A nanobody against a LIC12192 family protein

The surface this nanobody covers is formed mainly by helices and loops, with hydrophobic side chains and exposed backbone lying among charged residues. It belongs to a sporadic carbohydrate cluster protein of the LIC12192 family, from Rhodospirillales.

Target sequence, possibly one domain of the protein: MDRHGYRGYIGSRAYFGQRAPQHVQNLVIRDYCQRNGFTYLLSATEYAMEDCFMILEDVINEALKLEGVVFYTLNMLPRDKARRYEICSAFLDAGCTIHGAVENACAKSLEEYENLENLWSVRRLSEQADTIIQQLAATPEFLS

Starting nanobody: EVQLVESGGGLVQAGGSLRLSCVASGIILSLGLTAWYRQPPGNERDWVATIVGDRTFYADSVKGRFTVSRDNAKNTLYLQMNSLEPEDTATYYCWDELSDIWGQGTLVTVSS

Predicted starting complex, target first:
């Protein structure tokens, strides 16, 4: 199977707080590709609707022709864990590697992706725990 | 509590320099992408510079004059601004992408 290049994936909506302009997202992806010696094919841009992954599904349909997909950030994947695994398995089963440009990370197999998930889960829990504890401590009704 | 606090703004004459600081608490800046934005009076907030890992990125209008950096031991983001011009007048904000937290801003005024 002839594969050529890396498809970027960017968005314009807030997703886990992502608000970087599209041109900044593309600068980060282009730099990631350049540092790794990857041929950057430009990016697909997701619609601004909440919980919309229509363009990501189009990139999955392209996956057999790609060496990899480069997300601006892996936080752009769906919040639902089962849906994330479904999408990532679709890419990896097609032989398309998964990259996070902000994270400077990559997964070439489902095992590697699960390792990334575990690292991200620990980071998310650590940050959320501090916030949740502070919010609970400030809520009188929680103490009753 | 997650907080970003900018400092170092002020009045400076054209051609001068300033160094802005952004001290973070409740998050670790080195784990993600952090950036400087600015809001000129009466205008929308514009991207200025981004740092993630050892990678830095700049808006064309500031490239060569501004340098973004981070001190991981102090959990502090910096913006060194040289060769300042009147159009650099703005409130400067630091932003952490992962937490989507903004600072309160620091005003920079560049007089001609």

None of these binders has been made or assayed, and all structures and outcomes are computed. Numbering runs sequentially along each chain and follows no antibody scheme. Each mutant is built on the best design so far and compared with it.

The first mutant combines Arg55Gln in CDR2 with Glu97Lys and Leu98Tyr in CDR3, and is predicted to bind far worse. In the starting design, Arg55 hydrogen-bonds to the backbone of target Ala101 and Val102, Glu97 hydrogen-bonds to target Tyr72, and Leu98 rests against target Arg123. Glutamine shortens the reach at 55 and lysine reverses the charge at 97, so both polar anchors may suffer. The mutant cannot be placed reliably, leaving its own contacts unknown.

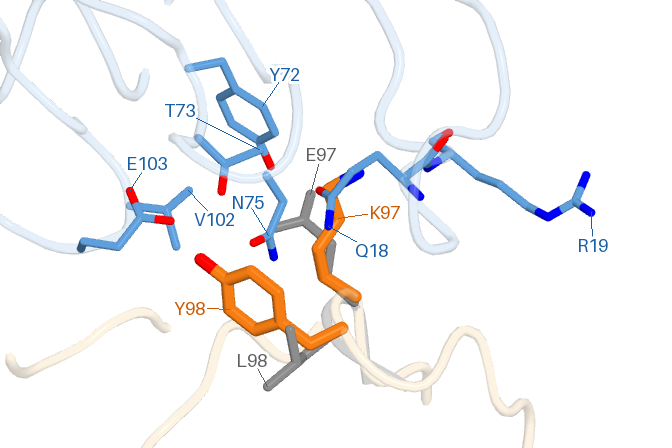
Glu97Lys and Leu98Tyr laid onto the earlier pose near target Gln18 and Tyr72, with old side chains gray, new ones orange and target residues blue. Each close-up shows one of several predicted models, with close polar atoms joined by dashes; some don't hold up in repeat predictions, and the text doesn't count them.

Under Arg55Gly, Leu98Ile and Asp100Glu, predicted affinity moves sharply downward. No dependable binding position emerges. Glycine removes the side chain that lies along target Arg35 and reaches the target backbone. Glutamate keeps the charge with which Asp100 pairs with target Arg19, but may be too long for the site.

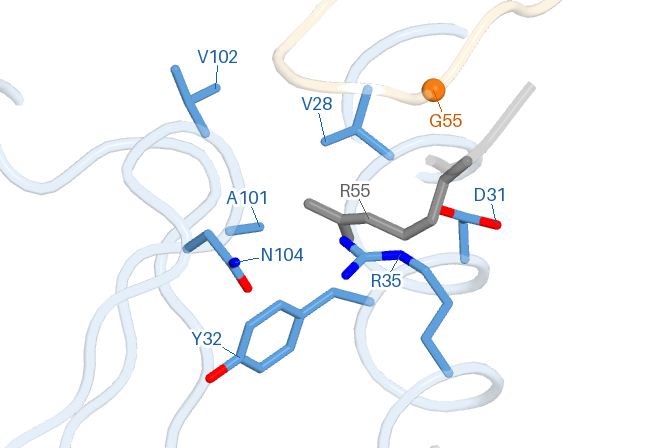
Arg55Gly beside target Arg35, Ala101 and Val102.

With Asp54Leu, Phe57Leu and Leu98Phe, the modelled binder holds the target much less firmly. Asp54 only grazes target Arg35, whereas Phe57 covers Leu27, Val28 and Asp31 on a target helix. Leucine stays hydrophobic but lacks the broad ring, which may help explain why this mutant has no well-defined placement.

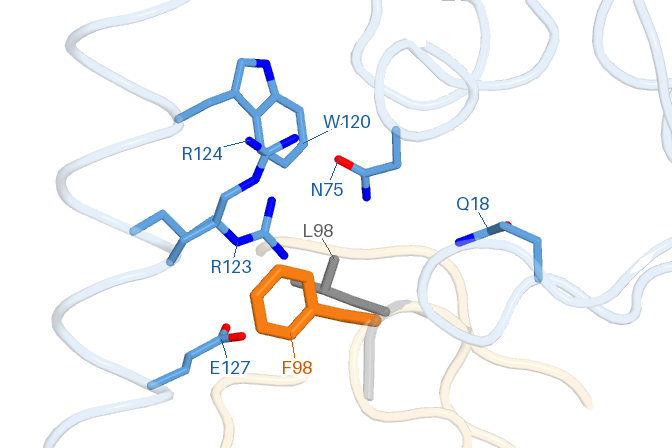
Leu98Phe laid onto the earlier pose, near target Trp120, Arg123 and Glu127.

Binding after Phe57Gly, Leu98Asp and Asp100Leu is predicted to be greatly reduced. Glycine leaves nothing to cover the target helix, aspartate puts a charge where leucine meets target Arg123, and the new Leu100 cannot pair with target Arg19. Any of these could matter, and the complex is too uncertain to separate them.

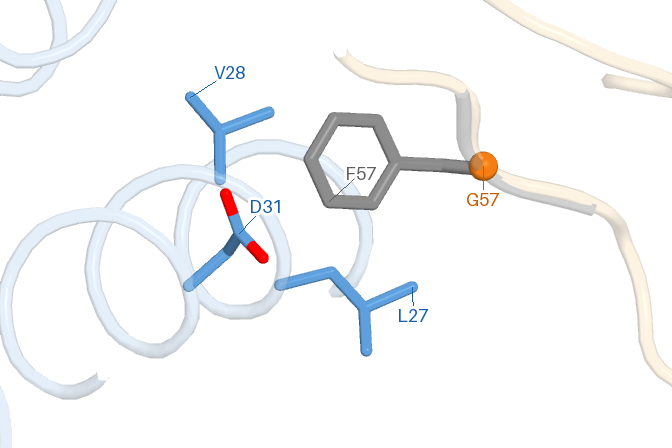
Phe57Gly laid onto the earlier pose, facing target Leu27, Val28 and Asp31.

With Leu33Phe, Glu97Thr and Leu98Ile in place, the binder is expected to bind far worse. Leu33, in CDR1, sits against target Val102, and Glu97 against target Gln18 and Tyr72. The new contacts are unresolved, but a ring may crowd the first site, while threonine is probably too short to keep the hydrogen bond to Tyr72.

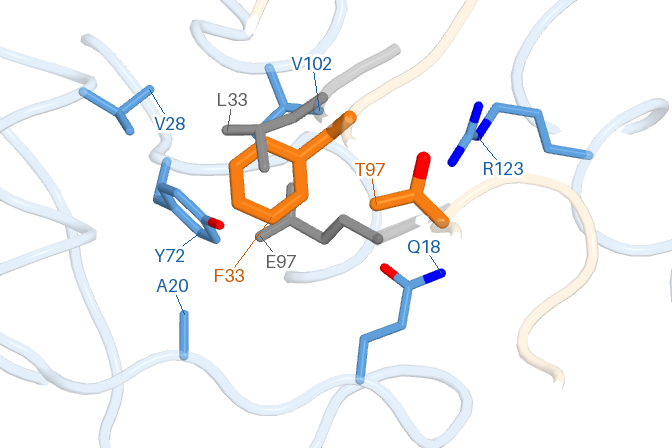
Glu97Thr and Leu33Phe among target Gln18, Tyr72 and Val102.

Under Leu31Tyr, Asp54Trp and Asp100Ser, computed affinity moves upward. Tyr31, like the leucine before it, only brushes target Arg123. Trp54 lies against target Arg35, which aspartate hardly reached, and an indole is a good partner for arginine's flat guanidinium group. Ser100 trades the salt bridge with target Arg19 for a hydrogen bond to the backbone of target Gln18. The binder also shifts, bringing Leu33 onto target Tyr72 and framework Tyr37 and Arg45 onto target Phe16. No single swap can be credited, and all three are carried forward in what is now the best design so far.

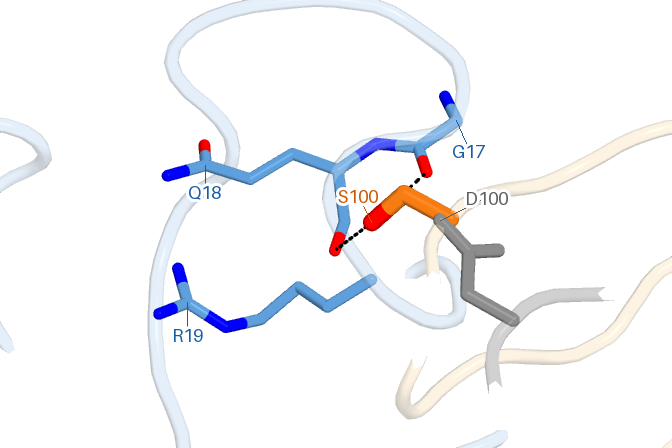
Asp100Ser beside target Gly17, Gln18 and Arg19.

With Ile28Phe, Tyr31Phe and Ser100Ala, the binder is predicted to hold the target more firmly. Ile28 has no consistent partner, while Phe28 just reaches target Asp130. Phe31 hydrogen-bonds to target Arg123 through its own backbone, so any benefit of the swap may come from how the loop sits. Ala100 gives up serine's hydrogen bond and only skims target Gly17, suggesting that a polar contact here is dispensable. These swaps are kept together, and this mutant becomes the best design so far.

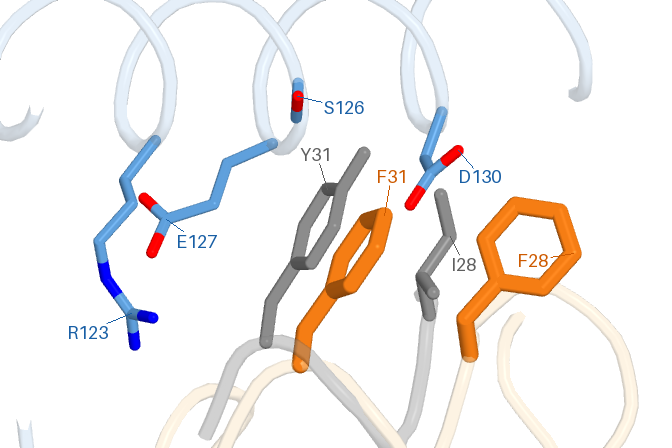
Tyr31Phe and Ile28Phe near target Arg123, Glu127 and Asp130.

Predicted binding after Phe28Ile, Leu33His and Glu97Asp is strongly reduced. In the best design so far, Leu33 and Glu97 both meet target Tyr72, and Glu97 hydrogen-bonds to that tyrosine and to the backbone of target Ala20. Histidine makes a hydrophobic contact more polar, and aspartate, one carbon shorter, may miss both bonds. Reverting position 28 puts only a marginal contact at risk, though no trustworthy complex is available to check this reading.

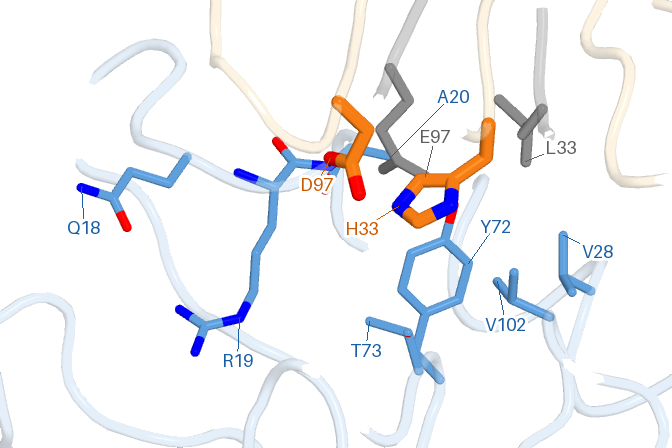
Glu97Asp and Leu33His around target Arg19, Ala20 and Tyr72.

With Phe31Leu, Leu33Glu and Phe57Val in place, the modelled binder binds much worse. Its position on the target becomes indeterminate. Leucine could in principle retain the backbone bond to target Arg123, so the likelier costs are a carboxylate at the hydrophobic contact with target Tyr72 and a valine too small to span target Leu27, Val28 and Asp31.

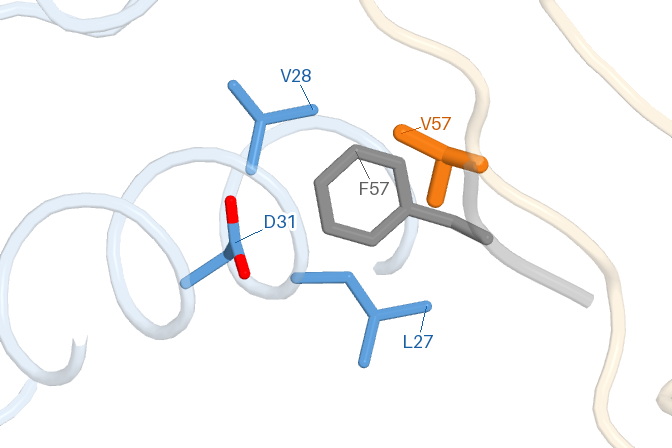
Phe57Val opposite target Leu27, Val28 and Asp31.

Under Arg55Met, Phe57Tyr and Ala100Thr, expected affinity drops steeply. Methionine cannot reproduce arginine's hydrogen bonds to target Ala101 and Val102. Tyrosine adds a hydroxyl that the helix contact may not accommodate, and threonine adds a branch near target Gly17. Without a settled structure for the mutant, these remain possible causes.

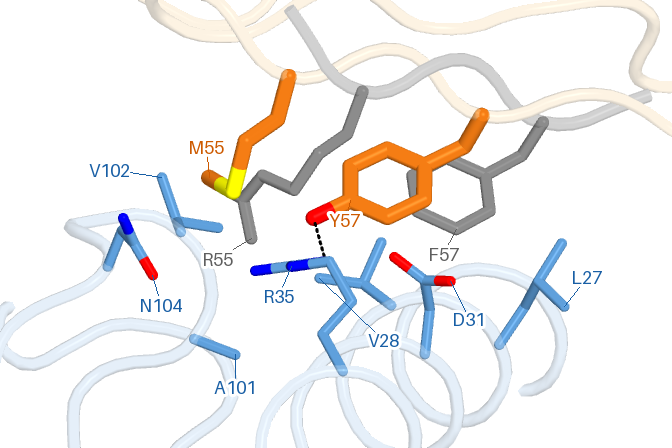
Arg55Met and Phe57Tyr with target Leu27, Asp31, Arg35 and Val102.

With Val52Leu, Arg55Leu and Glu97Asp, the binder's computed hold is far weaker. Val52 touches target Val102, whose backbone also bonds to Arg55. The two leucines would enlarge one side chain and remove the other's hydrogen-bond donors, while aspartate again shortens the reach toward target Ala20 and Tyr72. No convincing alternative arrangement appears.

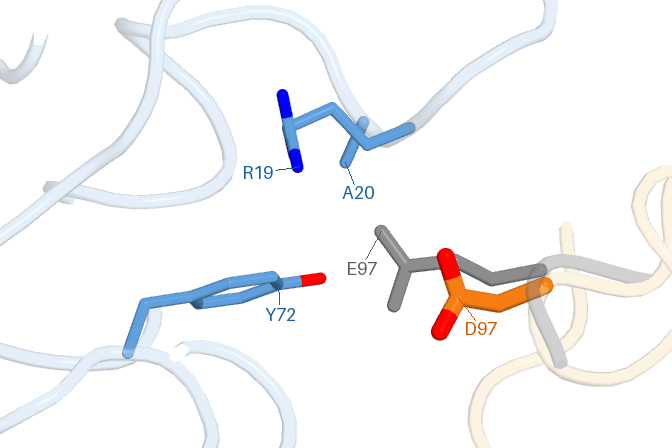
Glu97Asp laid onto the earlier pose, beside target Arg19, Ala20 and Tyr72.

Binding after Gly26Arg, Phe57His and Trp95His is predicted to fall a long way. Gly26 sits at the rim, just within reach of target Asp130 and Gln134. Trp95 lies across target Gly17, Arg19 and Ala20 and hydrogen-bonds to the Gly17 backbone. The mutant's contacts cannot be assigned, but smaller, more polar histidines probably cover less of this loop and of the helix beneath Phe57.

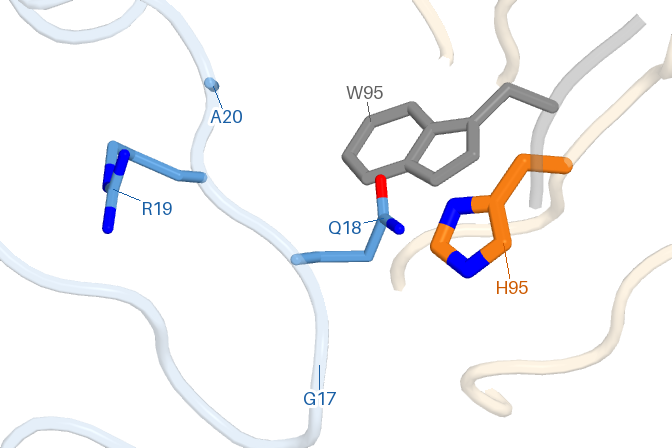
Trp95His against target Gly17, Gln18, Arg19 and Ala20.

With Gly26Ala, Leu33Phe and Ala100Asn in place, the binder is expected to bind much worse. Gly26 and Ala100 make only glancing contacts, so suspicion falls on the ring replacing Leu33 against target Tyr72. The binding geometry is uncertain, however, and losing glycine's flexibility could also disturb CDR1.

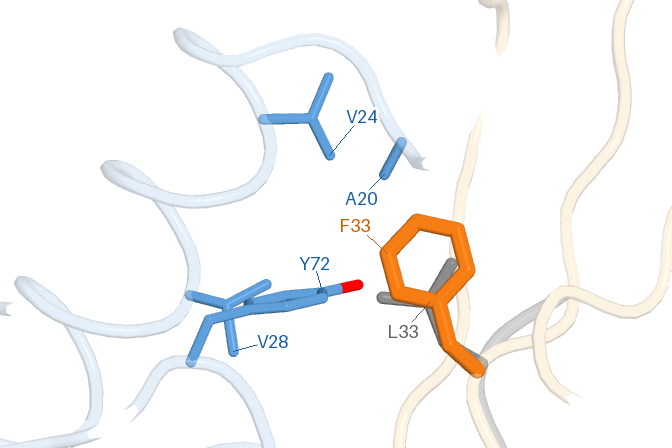
Leu33Phe among target Ala20, Val24, Val28 and Tyr72.

Under Gly26Lys, Leu33Tyr and Leu98Ile, modelled affinity moves far downward. No clear docking position remains. Tyrosine again puts a ring where leucine fits against target Tyr72, and isoleucine moves the branch point of Leu98, which by now rests on target Glu127. Any attraction between Lys26 and target Asp130 is evidently insufficient to compensate.

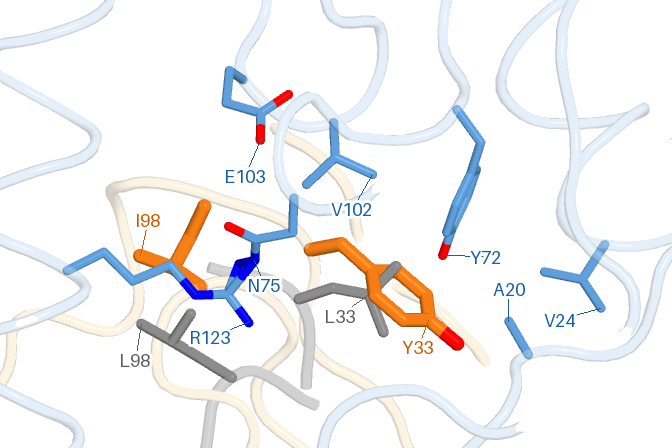
Leu98Ile and Leu33Tyr near target Tyr72, Val102 and Arg123.

With Gly26Asp, Leu33Phe and Val52Ser, the binder is predicted to hold the target much less firmly. Aspartate would bring a like charge near target Asp130, phenylalanine may crowd target Tyr72, and serine would weaken the hydrophobic contact with target Val102. The complex is too poorly defined to show which matters most.

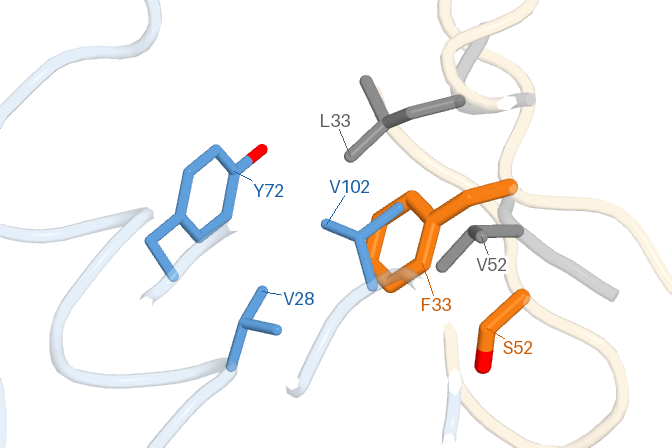
Leu33Phe and Val52Ser beside target Val28, Tyr72 and Val102.

The best design overall is the seventh mutant, which differs from the start by Ile28Phe, Leu31Phe, Asp54Trp and Asp100Ala. It is predicted to bind far better than the starting nanobody, with moderate confidence in the modelled interface.

Its sequence is: EVQLVESGGGLVQAGGSLRLSCVASGIFLSFGLTAWYRQPPGNERDWVATIVGWRTFYADSVKGRFTVSRDNAKNTLYLQMNSLEPEDTATYYCWDELSAIWGQGTLVTVSS

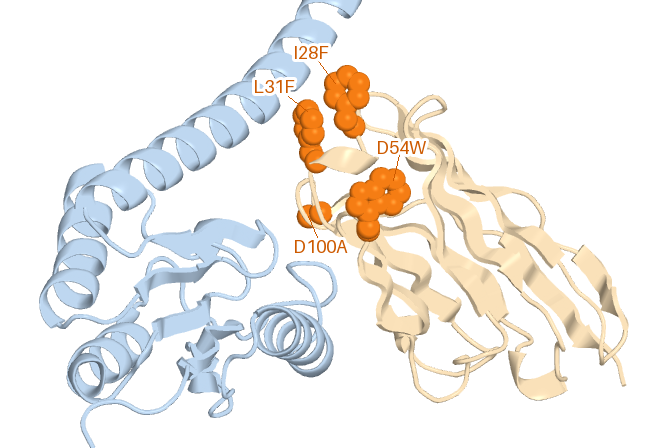
The final complex, with the target pale blue, the binder pale orange and the side chains that differ from the start as orange spheres.

The predictions favor a binder that combines hydrophobic coverage with hydrogen bonds to the target's exposed backbone. Binder Trp47 and Phe57 lay aromatic surfaces along the target helix from His23 to Asp31, while framework Tyr37, Arg45 and Trp102 gather around target Phe16. Aliphatic Leu33, Val52 and Leu98 meet target Tyr72, Val102 and Glu127, respectively. The polar anchors appear to need a long donor, Arg55, for target Ala101 and Val102, a full-length glutamate, Glu97, for target Ala20 and Tyr72, and a large indole, Trp95, for the loop at target Gly17.

The predicted gains come from grouped swaps around this core, with aromatic residues at binder positions 28, 31 and 54 and a small, neutral one at 100. Their individual shares are unknown, and Trp54 is not among the final model's main contacts. The predictions disfavor rings or charge at 33, replacing Arg55 or Phe57, and shortening Glu97, and even conservative swaps at 52 and 98 occur only in much poorer mutants. Because every swap comes with others, these cautions rest on recurring patterns and do not establish the cost of any one change.